Antibody Fv variants against a Weissella DUF1934 domain-containing protein

Target, a DUF1934 domain-containing protein from Weissella (residues unprefixed): MQPIRKTWSTTISLSTQIKQDDQTEAFDFKELGTLTLTPNAVYLRYTEHQYEVATPVTFKISQIDDILLHRHNDFTDVQLHFSPDQEFQSHYITSQGNIPITVRTNQLTNEITNDHPYGKLAVAYTLLNNHEPIGNYQLTLTIPQ

Starting Fv (heavy chain H: and light chain L:, each numbered sequentially): VH: QVQLQESGPGLVKPSETLSLTCTVSGFSIGLQNWHWVRQAPGKGLEWLGVIKGFAPNKYNTPFTSRLTISVDTSKNQFSLKLSSVTAADTAVYYCARLFFAYLDHWGQGTLVTVSS VL: EIVLTQSPDFQSVTPKEKVTITCRASQSIGTNLHWYQQKPDQSPKLLIKHASTLQSGIPSRFSGSGSGTDFTLTINSLEAEDAATYYCQQQYGSVLTFGQGTKLEIK

A model of the two together, with the target as the first chain:
Amino acid sequence: MQPIRKTWSTTISLSTQIKQDDQTEAFDFKELGTLTLTPNAVYLRYTEHQYEVATPVTFKISQIDDILLHRHNDFTDVQLHFSPDQEFQSHYITSQGNIPITVRTNQLTNEITNDHPYGKLAVAYTLLNNHEPIGNYQLTLTIPQ
Amino acid sequence: QVQLQESGPGLVKPSETLSLTCTVSGFSIGLQNWHWVRQAPGKGLEWLGVIKGFAPNKYNTPFTSRLTISVDTSKNQFSLKLSSVTAADTAVYYCARLFFAYLDHWGQGTLVTVSS
Amino acid sequence: EIVLTQSPDFQSVTPKEKVTITCRASQSIGTNLHWYQQKPDQSPKLLIKHASTLQSGIPSRFSGSGSGTDFTLTINSLEAEDAATYYCQQQYGSVLTFGQGTKLEIK
């Protein structure tokens, strides 16, 4: 019997702490998200609503330690790849230009897998441009059971 | 540390275009929102507009027909052009960085006088 | 557009006194209200963020309070160096609005 793709909706919780220069900010929100299980990955899709702009977001969780975050709207496109053992090159595509970035994963803790499609994903990461830190981020995603 | 510095002509003739540049050091400007704010002599702070990395620029309503804010990421600079100036546009002009919802870093300001 | 109205416009104050400055928003803004200090011939400096959170490096004699539409900046024991103009500021969408300013002078 072929594996069956399973899709359902759930309310997810997202918490972000941003530290940049001498400032620290945090925000939390809940969004209705769509989960899709495939043989190789868990996909979470939701829309951020911030400042008059709706931004589709996709998390792709391929392995316990291999996370792809994609944010894309009419004004920006960015993919962030989190894995604890390597840095990844990416770009912010913006209305003002294409900005090269490096994603450094400082810490990654993940309970969310194909066999356990709920729990907490926590990522501490640094974004860099031209080898200079742009900011430090702590992301926590919670998918309820 | 993030530093901002305004530069440009201190004297502009009426009906001409006021042009200023803000040079940013210590941080790459492409991922942040950057503002222009001015202050006429003896008056309060007046917000002019913002250049945004992730959304269209926004200008304060009285200035929408005269104001353009642009960015040059290769020079780490952003700029203001205000056309058709009058004596009412005489002010100290500040550039500033928005973090979250507040302006946490400001330039030193530059006085622009509009006079014939 | 959200209008911020400060009170008073001007106050002559004595060192060591407690000083209170108010800012009223034309509609509810939660705690999204920030305070700046501007000394003569200087750029504004962030003083308080989110109505009540003291910015790093700002003396503890400064405090802020309020939510919704009514906000207060307090200087609990005024020092001579606090003679400045104070502004409140909010952001709604991409638009920033400043109060008209409150000037404090030393008697």

All structures and effects described here are model predictions, and none has been checked by experiment.

Step 1. The starting design is the first reference. H:F54R replaces a CDR-H2 ring that rests against T76, Y92 and T94 of the target. The variant is a poorer predicted binder and is set aside. The model cannot place it reliably, so its contacts are unknown. A flexible, charged side chain probably suits this tyrosine and threonine patch less well than a nonpolar ring.

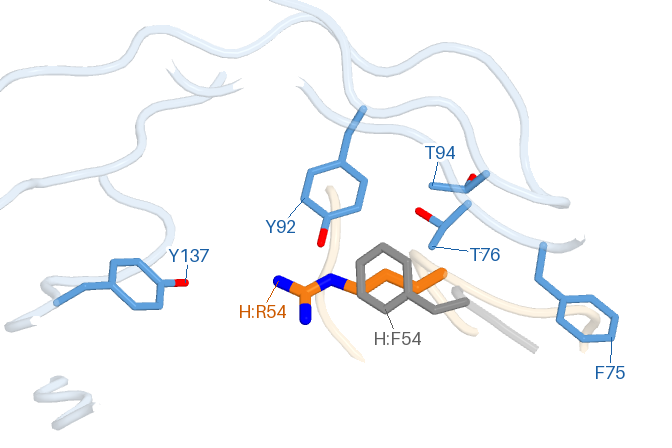
H:F54R near T76, Y92 and T94, with the old side chain in gray, the new one in orange and target residues in blue. Here and below, any dashes link polar atoms that lie close in one sampled model; the text follows the consensus of the predictions, so the two can differ.

Step 2. H:R97S changes the CDR-H3 arginine that forms a salt bridge with D21. By the score the result is far inferior, and the reference stays. No dependable binding mode emerges. Serine has neither the charge nor the reach to pair with D21, which likely explains the drop.

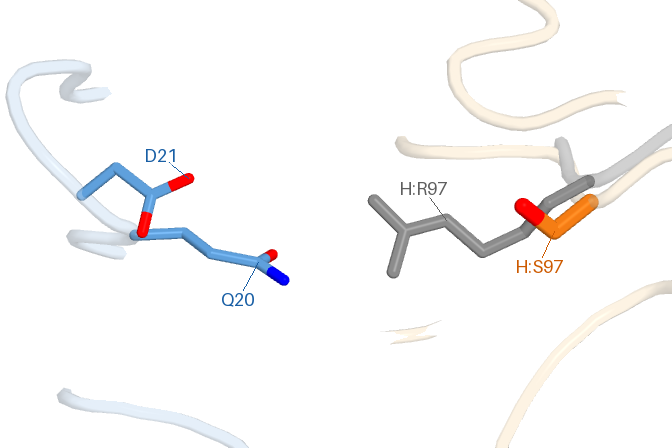
H:R97S beside target Q20 and D21.

Step 3. H:A55W enlarges a CDR-H2 residue that only grazes V53, F75 and S95. This gives a much poorer predicted binder, which is dropped. Its position on the target is uncertain. An indole may need more room than this site offers, even though alanine makes little contact.

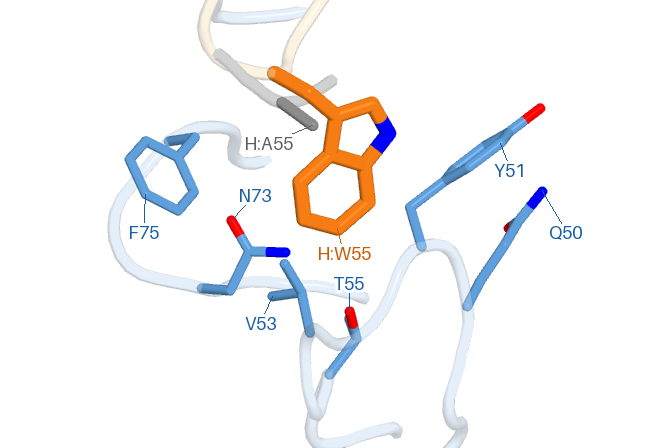
H:A55W among target Y51, V53, N73 and F75.

Step 4. H:F100G removes a CDR-H3 ring lying against E25 and F27, from a residue whose backbone hydrogen-bonds to Y51. The variant is inferior by the score and is not kept. Its modelled complex is too uncertain to interpret. In this reference, the ring's packing or the stiffer non-glycine backbone may help hold the Fv in place.

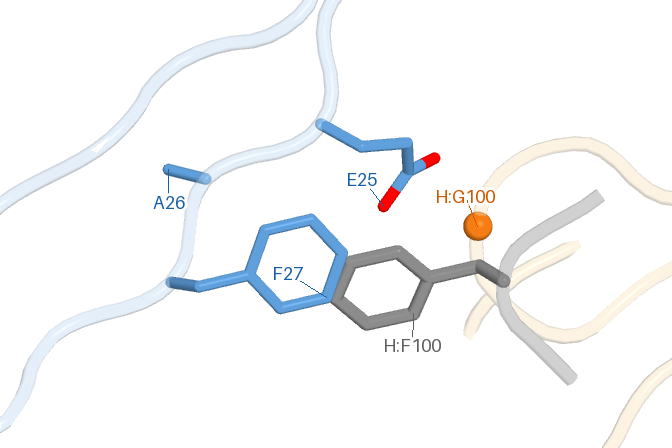
H:F100G next to target E25, A26 and F27.

Step 5. H:L31S replaces the CDR-H1 leucine nestled among Y92, I99 and I134. The reference holds, as the variant is a far poorer predicted binder. No trustworthy placement is found. A small hydroxyl side chain would probably leave this hydrophobic cluster uncovered.

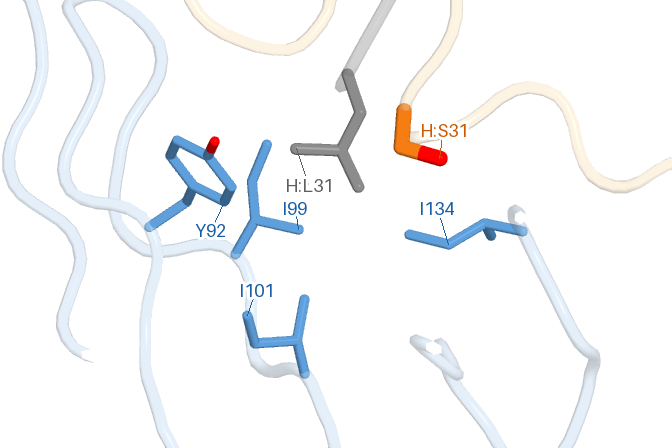
H:L31S amid target Y92, I99, I101 and I134.

Step 6. H:Y102H alters a CDR-H3 tyrosine that both touches and hydrogen-bonds to Q23 and E25. It proves far inferior by the score and is discarded. The new contacts cannot be assigned with confidence. Histidine is also aromatic and polar, but it may be too short to reach the partners of the tyrosine hydroxyl.

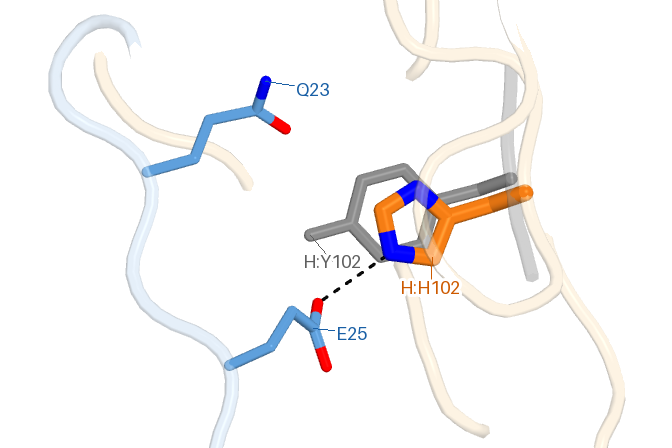
H:Y102H with target Q23 and E25.

Step 7. H:F99G strips the CDR-H3 ring that sits across I18, Q20, Q23 and E25. The outcome is a much poorer predicted binder, leaving the reference unchanged. The model settles on no reliable arrangement. Lost packing across these strand residues is the likely cause, perhaps along with a looser loop.

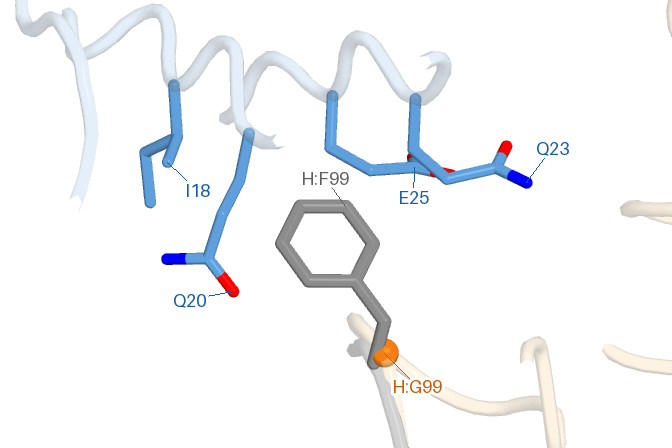
H:F99G laid onto the earlier design's pose, with target I18, Q20, Q23 and E25.

Step 8. H:G53W puts an indole at a CDR-H2 position that makes only faint contact with F75, T94, S95 and Q96. The variant is a far better predicted binder and becomes the reference. H:W53 lies against Q96 and I99, and its backbone hydrogen-bonds to the backbone and side chain of S95. Elsewhere, H:S28 gains contact with E132 and I134 and a main-chain hydrogen bond with P133. The H:F100 bond to Y51, the H:D104 contact with Q23 and the L:K49 salt bridge with E25 are lost. The indole probably covers previously unused surface, and the distant changes suggest that the Fv shifts its seating.

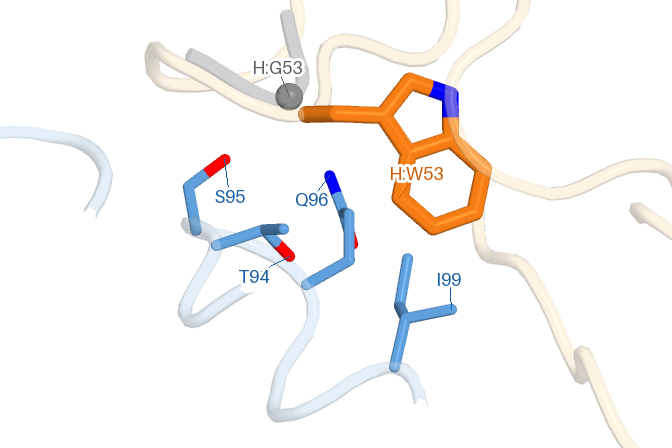
H:G53W beside target T94, S95, Q96 and I99.

Step 9. H:F100N puts an amide in place of the ring that still rests on E25 and F27. By the score this is far inferior, so phenylalanine stays. H:N100 touches the same residues and adds a hydrogen bond to E25, so the contacts do not explain the loss. One possibility is the cost of partly burying a polar amide.

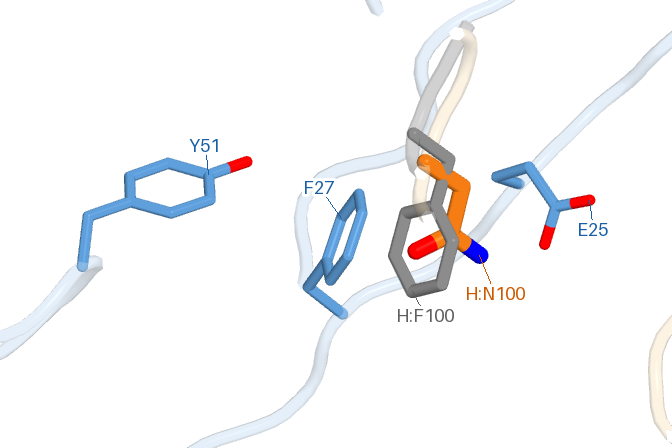
H:F100N near target E25, F27 and Y51.

Step 10. H:W53S shrinks the residue that covers Q96 and I99 and bonds to S95 through its backbone. A much poorer predicted binder results, and tryptophan is retained. Serine keeps only the backbone-to-backbone bond with S95, and the H:S28 contacts with E132, P133 and I134 vanish. With glycine and serine both trailing tryptophan, the benefit appears to come from the large side chain.

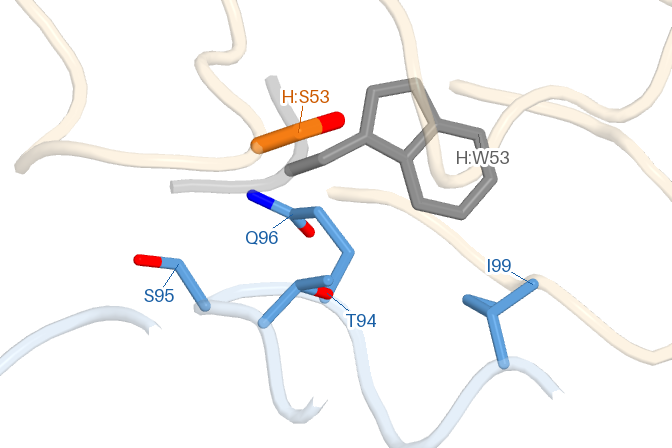
H:W53S with target T94, S95, Q96 and I99.

Step 11. H:S28H changes the CDR-H1 serine that touches E132 and I134 and shares a main-chain hydrogen bond with P133. The variant is superior by the score and takes over as the reference. Histidine hydrogen-bonds to N129 and lies against N129 and I134, without the bond to P133. Also lost are the H:F27 contact with I134, the H:Q32 bond to the I134 backbone and the H:H105 bond to D21. A polar ring long enough to reach N129 seems to outweigh these losses.

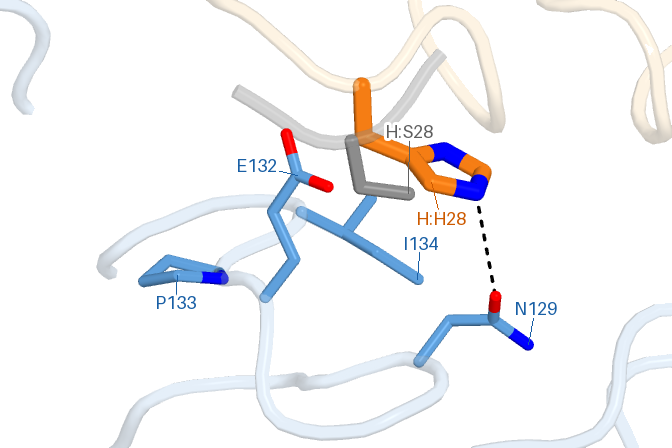
H:S28H alongside target N129, E132, P133 and I134.

Step 12. H:K52D reverses the charge of a CDR-H2 residue whose backbone hydrogen-bonds to S95 and Q96. This is a better predicted binder, carried forward as the new reference. Aspartate makes the same backbone bonds, so local contacts do not account for the gain. Farther away, L:Q55 bonds to Q23 while H:Y102 stops doing so, and L:Y92 meets Y51 and hydrogen-bonds to E52. The substitution may act indirectly, through electrostatics or a small shift of the Fv.

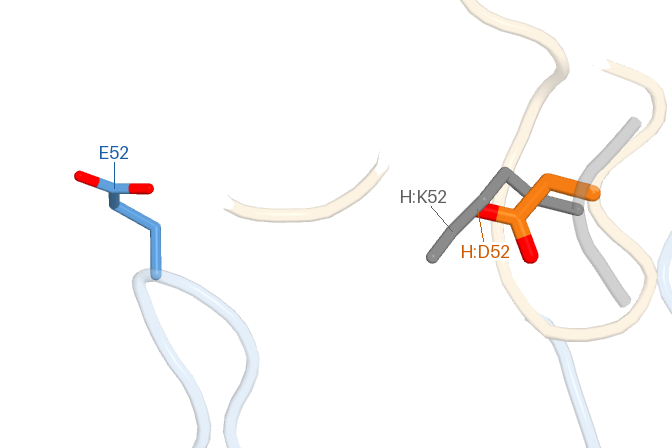
H:K52D shown with target E52.

Step 13. L:Y92L replaces the CDR-L3 tyrosine that leans on Y51 and hydrogen-bonds to E52. The score is about level, and the reference stands. Leucine keeps the contact with Y51 but cannot bond to E52, which suggests that this hydrogen bond contributes little.

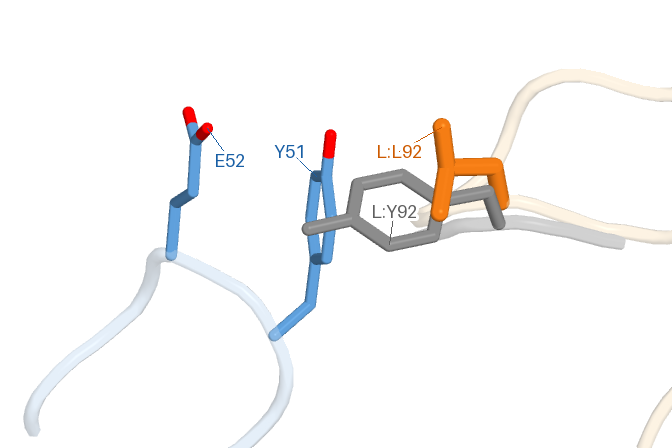
L:Y92L next to target Y51 and E52.

Step 14. H:F100G again removes the ring lying on E25 and F27, now from a reference carrying H:H28, H:D52 and H:W53. The variant is a comparable predicted binder and is not adopted. Glycine only brushes E25 and F27, H:F99 picks up T24, and L:Y92 loses its bond to E52. The contrast with step 4 suggests that the altered CDR-H1 and CDR-H2 make the ring dispensable. The penalty in step 9 may then reflect asparagine itself, although that reference also lacks H:D52.

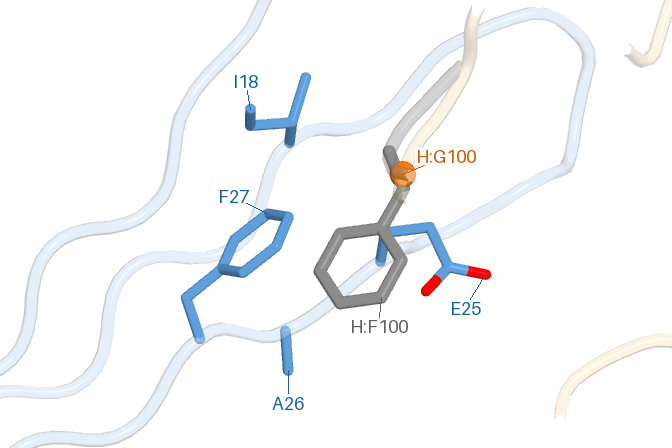
H:F100G with target I18, E25, A26 and F27.

Step 15. L:Y92F removes just the hydroxyl from the tyrosine that contacts Y51 and bonds to E52. Variant and reference are roughly equal by the score, so tyrosine stays. Phenylalanine still rests on Y51. As with leucine, nonpolar contact seems sufficient, perhaps because water can satisfy E52 just as well.

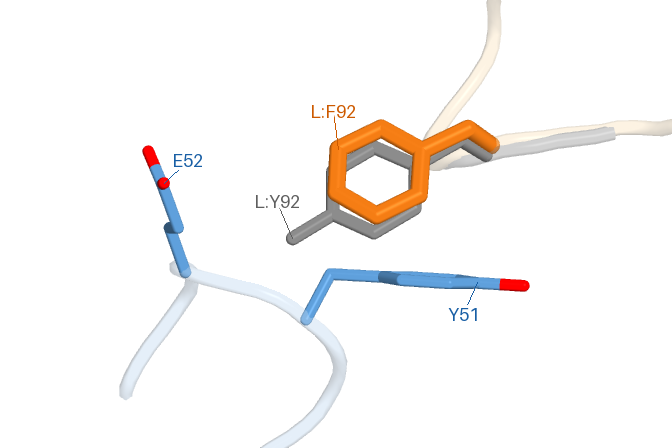
L:Y92F beside target Y51 and E52.

Step 16. H:I51Q exchanges a CDR-H2 isoleucine in contact with Q96 for a polar residue. The result is a poorer predicted binder and is not kept. Glutamine hydrogen-bonds to Q96 and H:H105 regains its bond to D21, but framework residue H:V71 loses touch with Q96. The new bonds apparently do not repay the lost nonpolar packing.

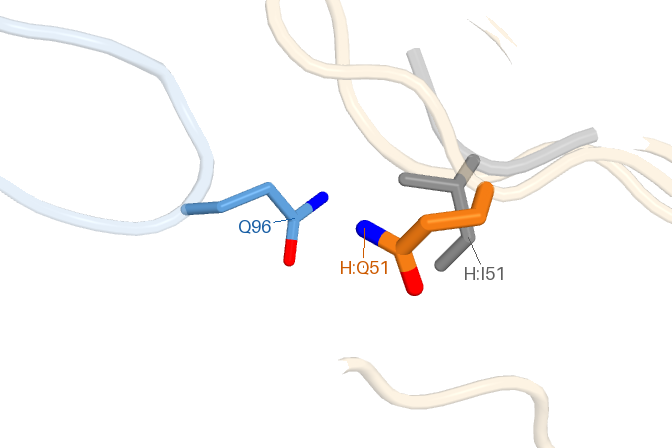
H:I51Q near target Q96.

The best design overall is the reference from step 12, which carries H:S28H, H:K52D and H:G53W. It is a far better predicted binder than the start, and its interface is modelled with confidence.

Final Fv: VH: QVQLQESGPGLVKPSETLSLTCTVSGFHIGLQNWHWVRQAPGKGLEWLGVIDWFAPNKYNTPFTSRLTISVDTSKNQFSLKLSSVTAADTAVYYCARLFFAYLDHWGQGTLVTVSS VL: EIVLTQSPDFQSVTPKEKVTITCRASQSIGTNLHWYQQKPDQSPKLLIKHASTLQSGIPSRFSGSGSGTDFTLTINSLEAEDAATYYCQQQYGSVLTFGQGTKLEIK

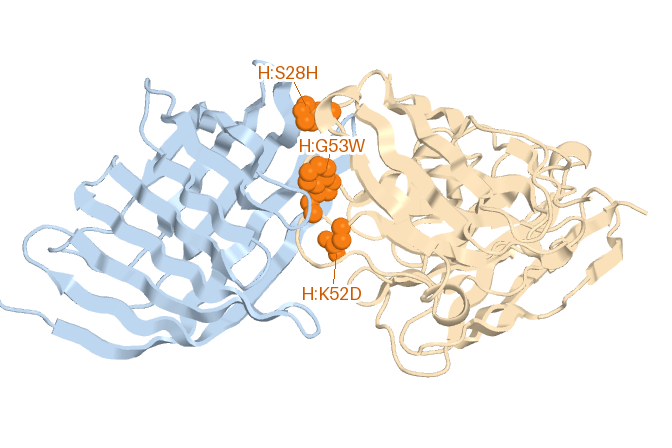
The whole final complex, with the target in pale blue, the binder in pale orange and the side chains that differ from the start as orange spheres.

The predictions favor a binder that covers the target surface around Y92, Q96, I99 and I134 with large nonpolar side chains. That means tryptophan at H:53, leucine at H:31, phenylalanine at H:54 and isoleucine at H:51, with the CDR-H2 backbone hydrogen-bonding to S95 and Q96. They also favor histidine at H:28, reaching N129, and aspartate over lysine at H:52, for reasons that remain unclear. Along the stretch from I18 to E25, they favor a positive arginine at H:97 opposite D21, a phenyl ring at H:99 and a hydrogen-bonding tyrosine at H:102 against E25.

L:92 is tolerant, accepting tyrosine, phenylalanine or leucine against Y51, while H:100 gives up its ring without predicted cost in the final design but not in the starting one. The predictions argue against tryptophan's bulk at H:55, asparagine at H:100, and small or polar replacements for the main hydrophobic anchors, even where a new hydrogen bond forms.